The target is a START-like domain-containing protein from Porphyromonas.

Target sequence: MKKEKYHLEYVFDRVSQDSLWRKLSTEDGLVEWFADGVMIEGDRIHFCWSDEDCSSATISEVRSGEAIRFDWEDDPGTYMEFCIHTTELTGSRSLEITDFAESVERMIAIGLWDKQIDRLKHSLGVQH

Starting minibinder sequence: MSSEDQEIIMALLRRAIKILEAMLEIVDEGGGGFSEEDREDIREILRSAIRIIKRIRRLLRQQ

The two are predicted to dock like this:
Amino acid sequence: MKKEKYHLEYVFDRVSQDSLWRKLSTEDGLVEWFADGVMIEGDRIHFCWSDEDCSSATISEVRSGEAIRFDWEDDPGTYMEFCIHTTELTGSRSLEITDFAESVERMIAIGLWDKQIDRLKHSLGVQH
Amino acid sequence: MSSEDQEIIMALLRRAIKILEAMLEIVDEGGGGFSEEDREDIREILRSAIRIIKRIRRLLRQQ
Repeated sequence: MKKEKYHLEYVFDRVSQDSLWRKLSTEDGLVEWFADGVMIEGDRIHFCWSDEDCSSATISEVRSGEAIRFDWEDDPGTYMEFCIHTTELTGSRSLEITDFAESVERMIAIGLWDKQIDRLKHSLGVQH
Repeated sequence: MSSEDQEIIMALLRRAIKILEAMLEIVDEGGGGFSEEDREDIREILRSAIRIIKRIRRLLRQQ
């Protein structure tokens, strides 16, 4: 059973690019929604959800204001990537998430993303 | 779900992770009569189970 790449997209109405980017790319931003602890050391980032649930990644690509990619150190070949898209006609913004999961865990993973994105929207002051 | 029920479930899932991690250590030490191919298959199953349980714990934490 192999991990497979999947994509999610979430719409963020009335959110500046800088505000969203800060939440995706900084310790102070990521700790508000993605993980309970976040520490960046050079090109490495460490996430913790509990004492026994921590993961480390290499930040392998940064396009400031647009995209950031995290290559998982304990599962080579897998990564997490955040891309901000802006629709030119409306100025609407969306967040594309690229992630990897086995088929048996994908529904739980998407459910977790839904909850984390709700927290992200709340931290930005966006309500549905 | 009540906060008390959530804490009980979180504790049980934490215990399950520790058990699975201990089983990984036993497999890594070369226990039993398994081939290296079988050991790698068992490792993959155990890692998958640990990931699933960790995701469930993360999900419950946000409720």

All structures here are computed, and whether a change strengthens or weakens binding is a prediction that no experiment has checked.

## Position 59

What happens when L59I rearranges a leucine in the binder's second helix? The modelled interaction gets stronger. Leu59 rests only against the target's Leu112, whereas Ile59 also reaches Ile108, Gly111 and Lys115. Isoleucine branches closer to the backbone, which probably suits this largely nonpolar stretch of target helix. The binder's Arg55 also gains contact with Leu112, and its Ser48 moves its hydrogen bond from the target's Glu102 to Glu105. This mutant becomes the parent sequence.

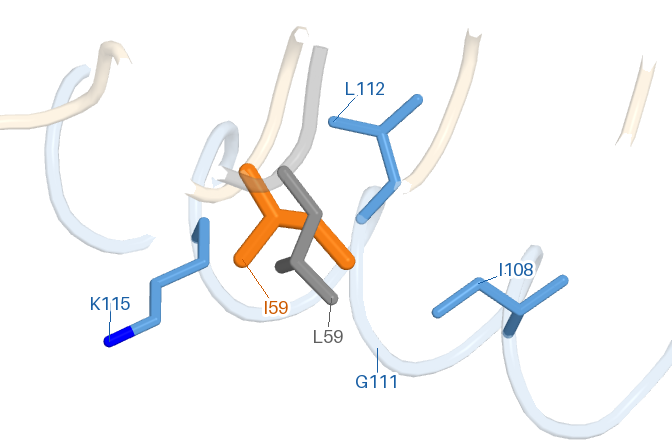
L59I beside the target's Ile108, Gly111, Leu112 and Lys115, with the old side chain gray, the new one orange and target residues blue. Dashes in these pictures mark polar contacts in a single prediction; the description keeps to bonds found in a majority of the models.

## Positions 56 and 61

How does the second helix respond to I56F with R61Q? Predicted affinity stays about level. Phe56 lies against the target's Ile108 as Ile56 does, so the ring finds no new partner. Gln61, like Arg61 in this parent, only grazes the target's Trp49. Neither swap is kept.

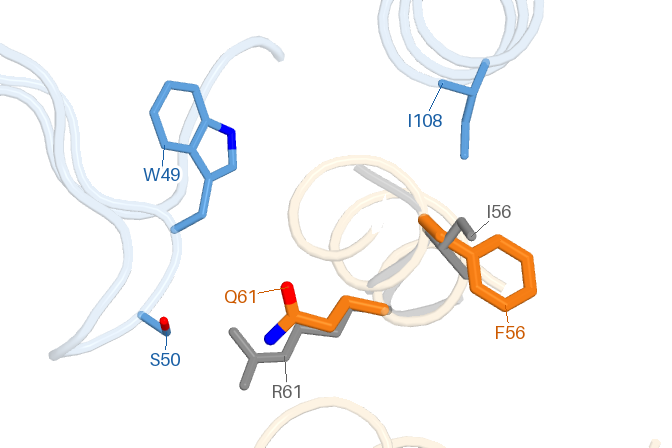
I56F and R61Q with the target's Trp49, Ser50 and Ile108.

## Positions 51 and 61

What if R51K and R61L replace two binder arginines? The pair is expected to hurt badly, and the mutant cannot be placed reliably on the target. In the parent, Arg51 forms salt bridges with the target's Glu102 and Glu105, despite lying near the positive Lys3. Lysine keeps the charge but lacks arginine's broad hydrogen-bonding tip. Since position 61 tolerates glutamine, R51K is the likelier cause, though Leu61 may contribute. Both are discarded.

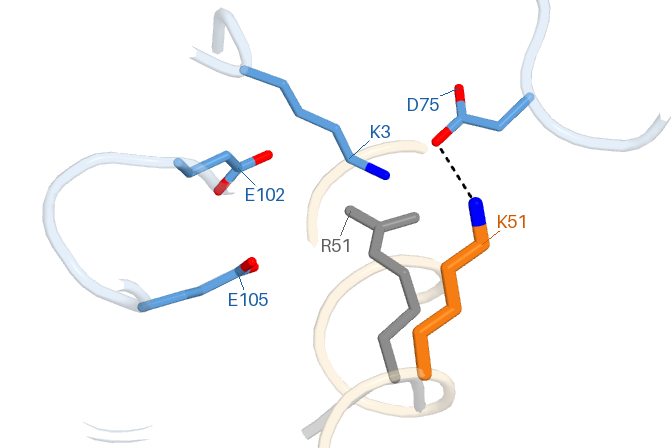
R51K with the target's Lys3, Asp75, Glu102 and Glu105.

## Position 55

Does R55Y, which trades a charge for a ring, make a difference? The modelled interaction is essentially unchanged. The binder's Arg55 forms a salt bridge with the target's Glu105 and lies across Ile108, Ala109 and Leu112. Tyr55 gives up the bridge but covers the same nonpolar residues, suggesting that this coverage matters more than charge. The parent retains arginine.

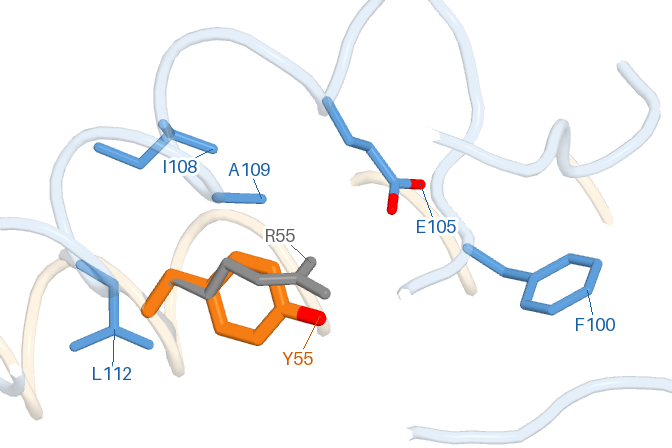
R55Y with the target's Phe100, Glu105, Ile108, Ala109 and Leu112.

## Positions 14 and 59

What comes of R14K in the first helix together with I59V in the second? Predicted affinity decreases sharply. The binder's Arg14 has a salt bridge to the target's Glu52, which Lys14 hardly reaches. Val59, one carbon smaller than isoleucine, keeps the target's Leu112 but loses Ile108, Gly111 and Lys115. Either loss could explain the drop, and both swaps are set aside.

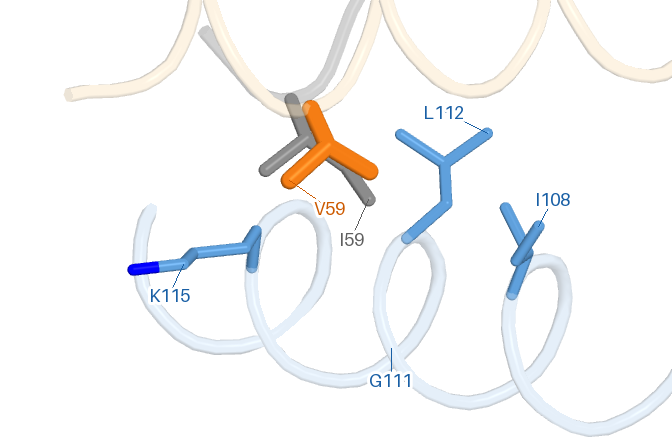
I59V with the target's Ile108, Gly111, Leu112 and Lys115.

## Positions 52 and 54

How does the binder fare with I52V and K54L? Predicted binding holds roughly steady. Val52 keeps isoleucine's contact with the target's Glu105 and adds Ile108. Leu54 leans on the target's Asp53 as Lys54 does; the lysine makes no salt bridge there, so its charge may matter little. The parent sequence stands.

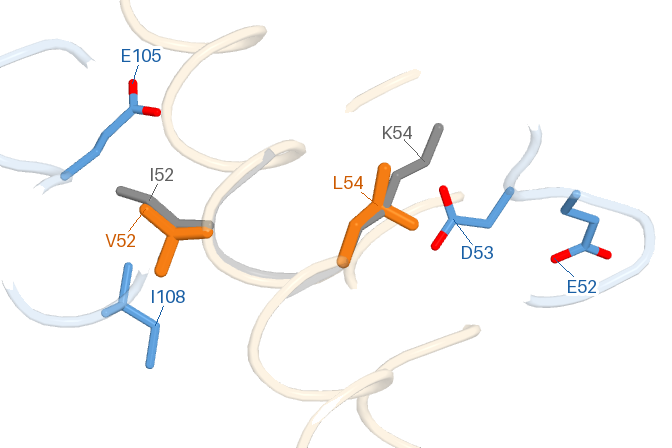
I52V and K54L with the target's Glu52, Asp53, Glu105 and Ile108.

## Position 26

What does I26A do by trimming a side chain in the first helix? It is expected neither to help nor to hurt. Neither Ile26 nor Ala26 makes lasting contact with the target, which probably explains the indifference. The swap is not carried forward.

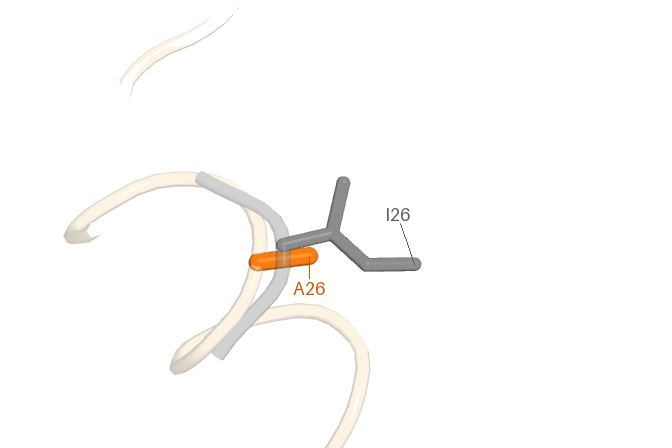
I26A, with no target residue near enough to be drawn.

## Position 52

What follows from I52L, which moves the branch in a binder side chain? The modelled interaction gets much weaker. Leu52 still touches the target's Glu105, but the binder shifts. Its Arg51 loses the salt bridges to the target's Glu102 and Glu105 and pairs with Asp75 instead. New contacts from the binder's Arg55 to Asp99 and Ile56 to Leu112 do not appear to compensate. Isoleucine and valine both branch next to the backbone, so that shape may help hold the binder in position. Ile52 stays.

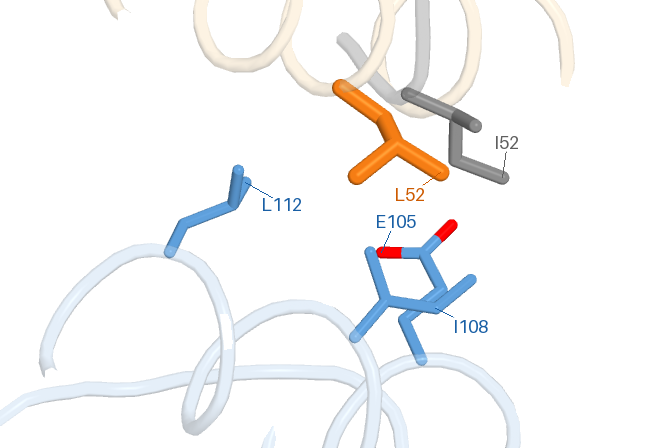
I52L with the target's Glu105, Ile108 and Leu112.

## Positions 44 and 62

What about E44S and Q62L, toward opposite ends of the second helix? Predicted affinity increases. Gln62 touches the target's Lys115 and Arg119 and hydrogen-bonds to the latter. Leu62 gives up that bond but contacts both residues and adds Gln116, plausibly settling against the carbon stretches of these long side chains. Glu44 only brushes the target's Met1, and Ser44 brushes Met1 and Glu102, so removing a negative charge near that glutamate might also help. The credit cannot be divided, and both swaps enter the parent sequence.

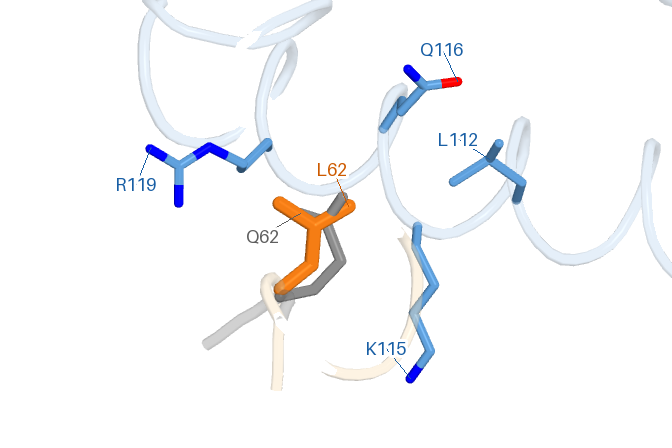
Q62L with the target's Leu112, Lys115, Gln116 and Arg119.

## Position 48

What is the effect of S48F, a ring in place of a small polar group? This swap is expected to hurt. The binder's Ser48 hydrogen-bonds to the target's Glu105, while Phe48 presses against Glu102, Val104 and Glu105 without that bond. The binder's Arg55 also loses contact with the target's Leu112. A bulky ring may sit poorly among these acidic residues, and the parent keeps serine.

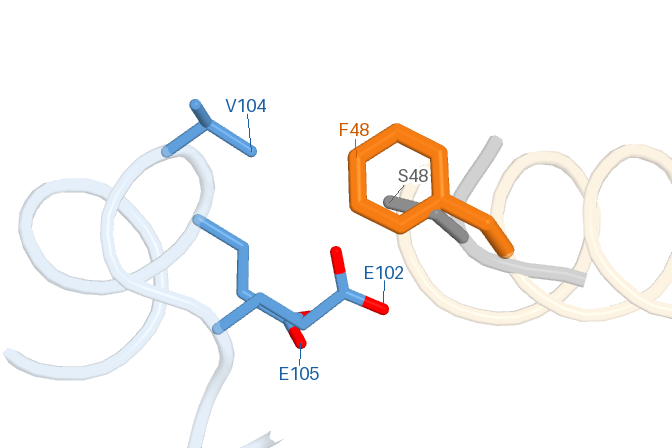
S48F with the target's Glu102, Val104 and Glu105.

## Position 54

Does K54R change anything by exchanging one positive binder residue for another? Predicted affinity hardly moves. Arg54 rests against the target's Asp53 just as Lys54 does, again without a salt bridge. A nearby opposite charge does not guarantee a pairing. Lysine remains.

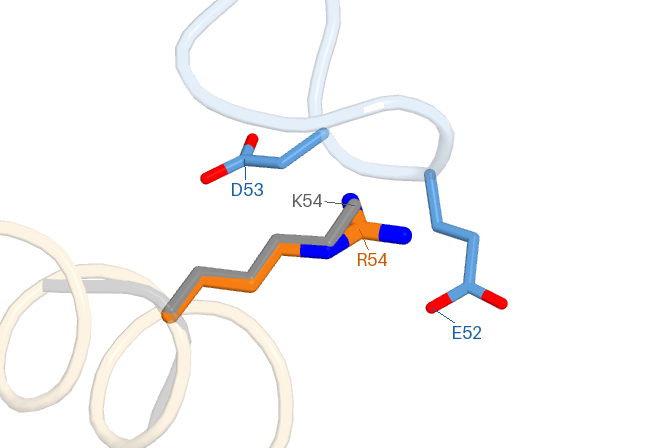
K54R with the target's Glu52 and Asp53.

## Positions 18 and 48

What results from combining K18R with S48L? The modelled interaction remains about as strong. The binder's Lys18 just skims the target's Glu52, and Arg18 has no consistent partner. Leu48 replaces serine's hydrogen bond with packing against the target's Val104 and Glu105. That bond therefore looks dispensable, and phenylalanine's trouble here may stem from its size or shape. Neither swap is adopted.

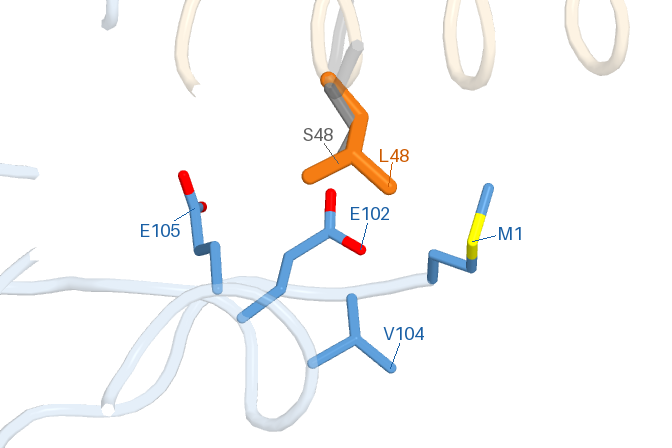
S48L with the target's Met1, Glu102, Val104 and Glu105.

## Positions 59 and 62

How do I59P and L62F play out near the binder's C-terminus? Predicted affinity decreases steeply, and no trustworthy binding arrangement emerges. In the parent, Ile59 and Leu62 together cover the target helix from Ile108 to Arg119. Proline lacks the backbone hydrogen a helix needs, so it probably distorts this segment, although Phe62 could share the blame. The mutant is dropped.

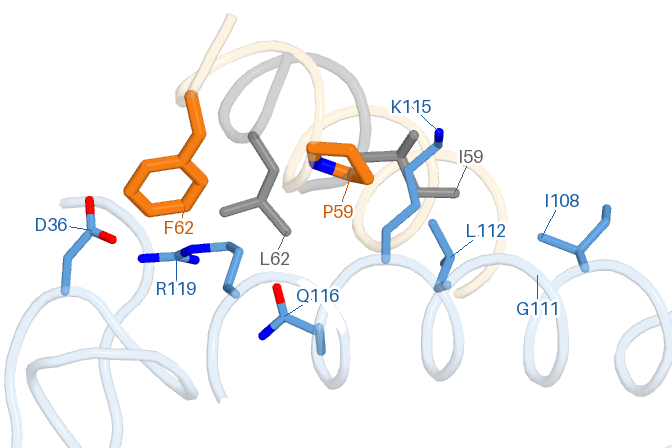
I59P and L62F with target residues including Ile108, Leu112, Lys115 and Arg119.

## Positions 54 and 59

Where does K54Q with I59F lead? The modelled interaction gets far weaker. Gln54 keeps lysine's contact with the target's Asp53 and adds a hydrogen bond to the backbone of Glu52. Phe59 still meets the target's Gly111, Leu112 and Lys115 but loses Ile108, and the binder's Ser48 switches back from Glu105 to Glu102. Because position 54 accepts leucine and arginine, a poorly fitting Phe59 is the more plausible cause, though it is not tested alone. The parent is unchanged.

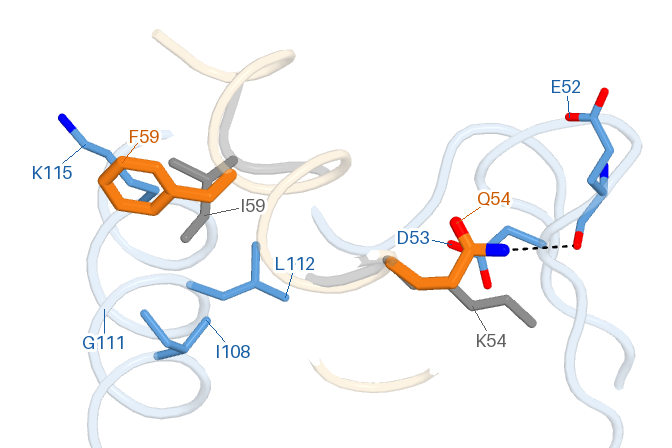
K54Q and I59F with the target's Glu52, Asp53, Ile108, Gly111, Leu112 and Lys115.

## Position 44

What happens when S44A removes a hydroxyl from the binder? Predicted affinity is much the same. Ser44 makes only glancing contact with the target's Met1 and Glu102, and Ala44 makes none that persists. Any benefit of E44S thus probably comes from removing glutamate rather than adding serine. The parent keeps Ser44.

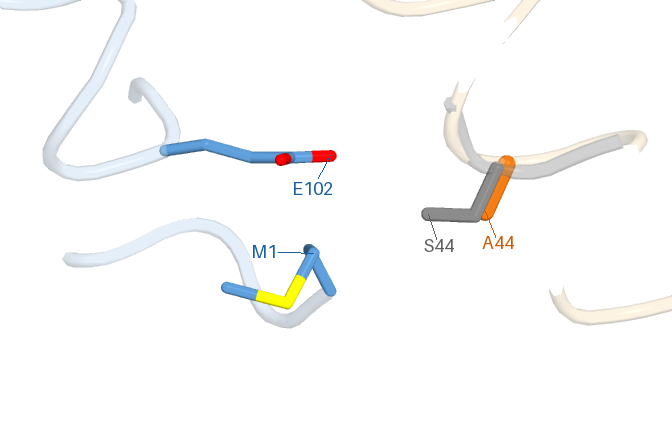
S44A with the target's Met1 and Glu102.

## Positions 18 and 61

And if K18R and R61K exchange lysine and arginine across the binder's helices? No real change in binding is predicted. In this mutant, Arg18 turns lysine's faint contact with the target's Glu52 into a salt bridge; the contacts do not explain why this brings no gain. In the current parent, Arg61 forms a salt bridge with the target's Asp36 and a hydrogen bond to the backbone of Trp49, and Lys61 preserves both. Neither swap is retained.

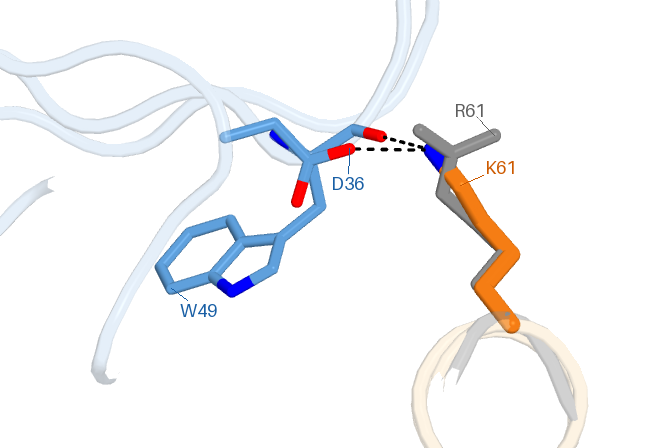
R61K with the target's Asp36 and Trp49.

## What the target wants

The best design carries E44S, L59I and Q62L. Its interface is modelled with confidence, and its predicted affinity is far higher than that of the starting design.

Final sequence: MSSEDQEIIMALLRRAIKILEAMLEIVDEGGGGFSEEDREDIRSILRSAIRIIKRIRRILRLQ

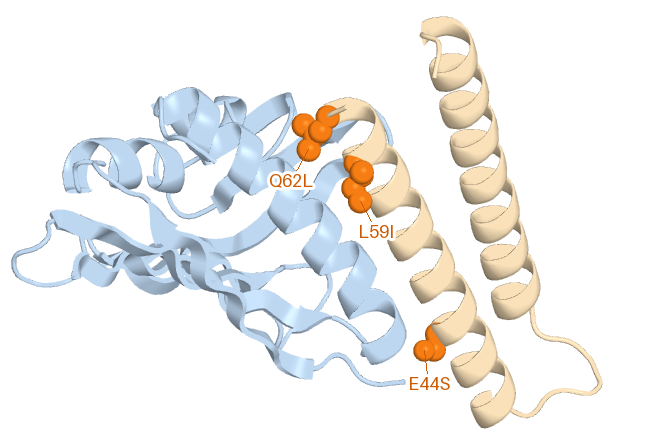
The final complex, with the target pale blue, the binder pale orange and the side chains that differ from the start as orange spheres.

The predictions favor a binder helix that lays well-fitted nonpolar side chains along the target helix from Ile108 to Arg119. Isoleucine is preferred at binder position 59, facing the target's Ile108, Gly111, Leu112 and Lys115: leucine does less well, and mutants containing valine, phenylalanine or proline there all fare far worse. Leucine at 62, paired with a small neutral residue at 44, is also favored. Position 52 appears to need isoleucine or valine, while 55 and 56 can cover their nonpolar partners with either the original side chain or an aromatic one.

Around this patch, the predictions favor positive residues facing the target's acids. The binder's Arg51 pairs with Glu102 and Glu105, and its Arg14 with Glu52; both are best left as arginine, although their lysine swaps are only tested alongside other changes. The binder's Arg58, never varied, pairs with the target's Asp53 and rests on Trp49 and Leu112. Binder positions 18, 26 and 54 look permissive, and 61 accepts lysine or glutamine. The models argue against leucine at 52, phenylalanine at 48 and proline within the binding helix.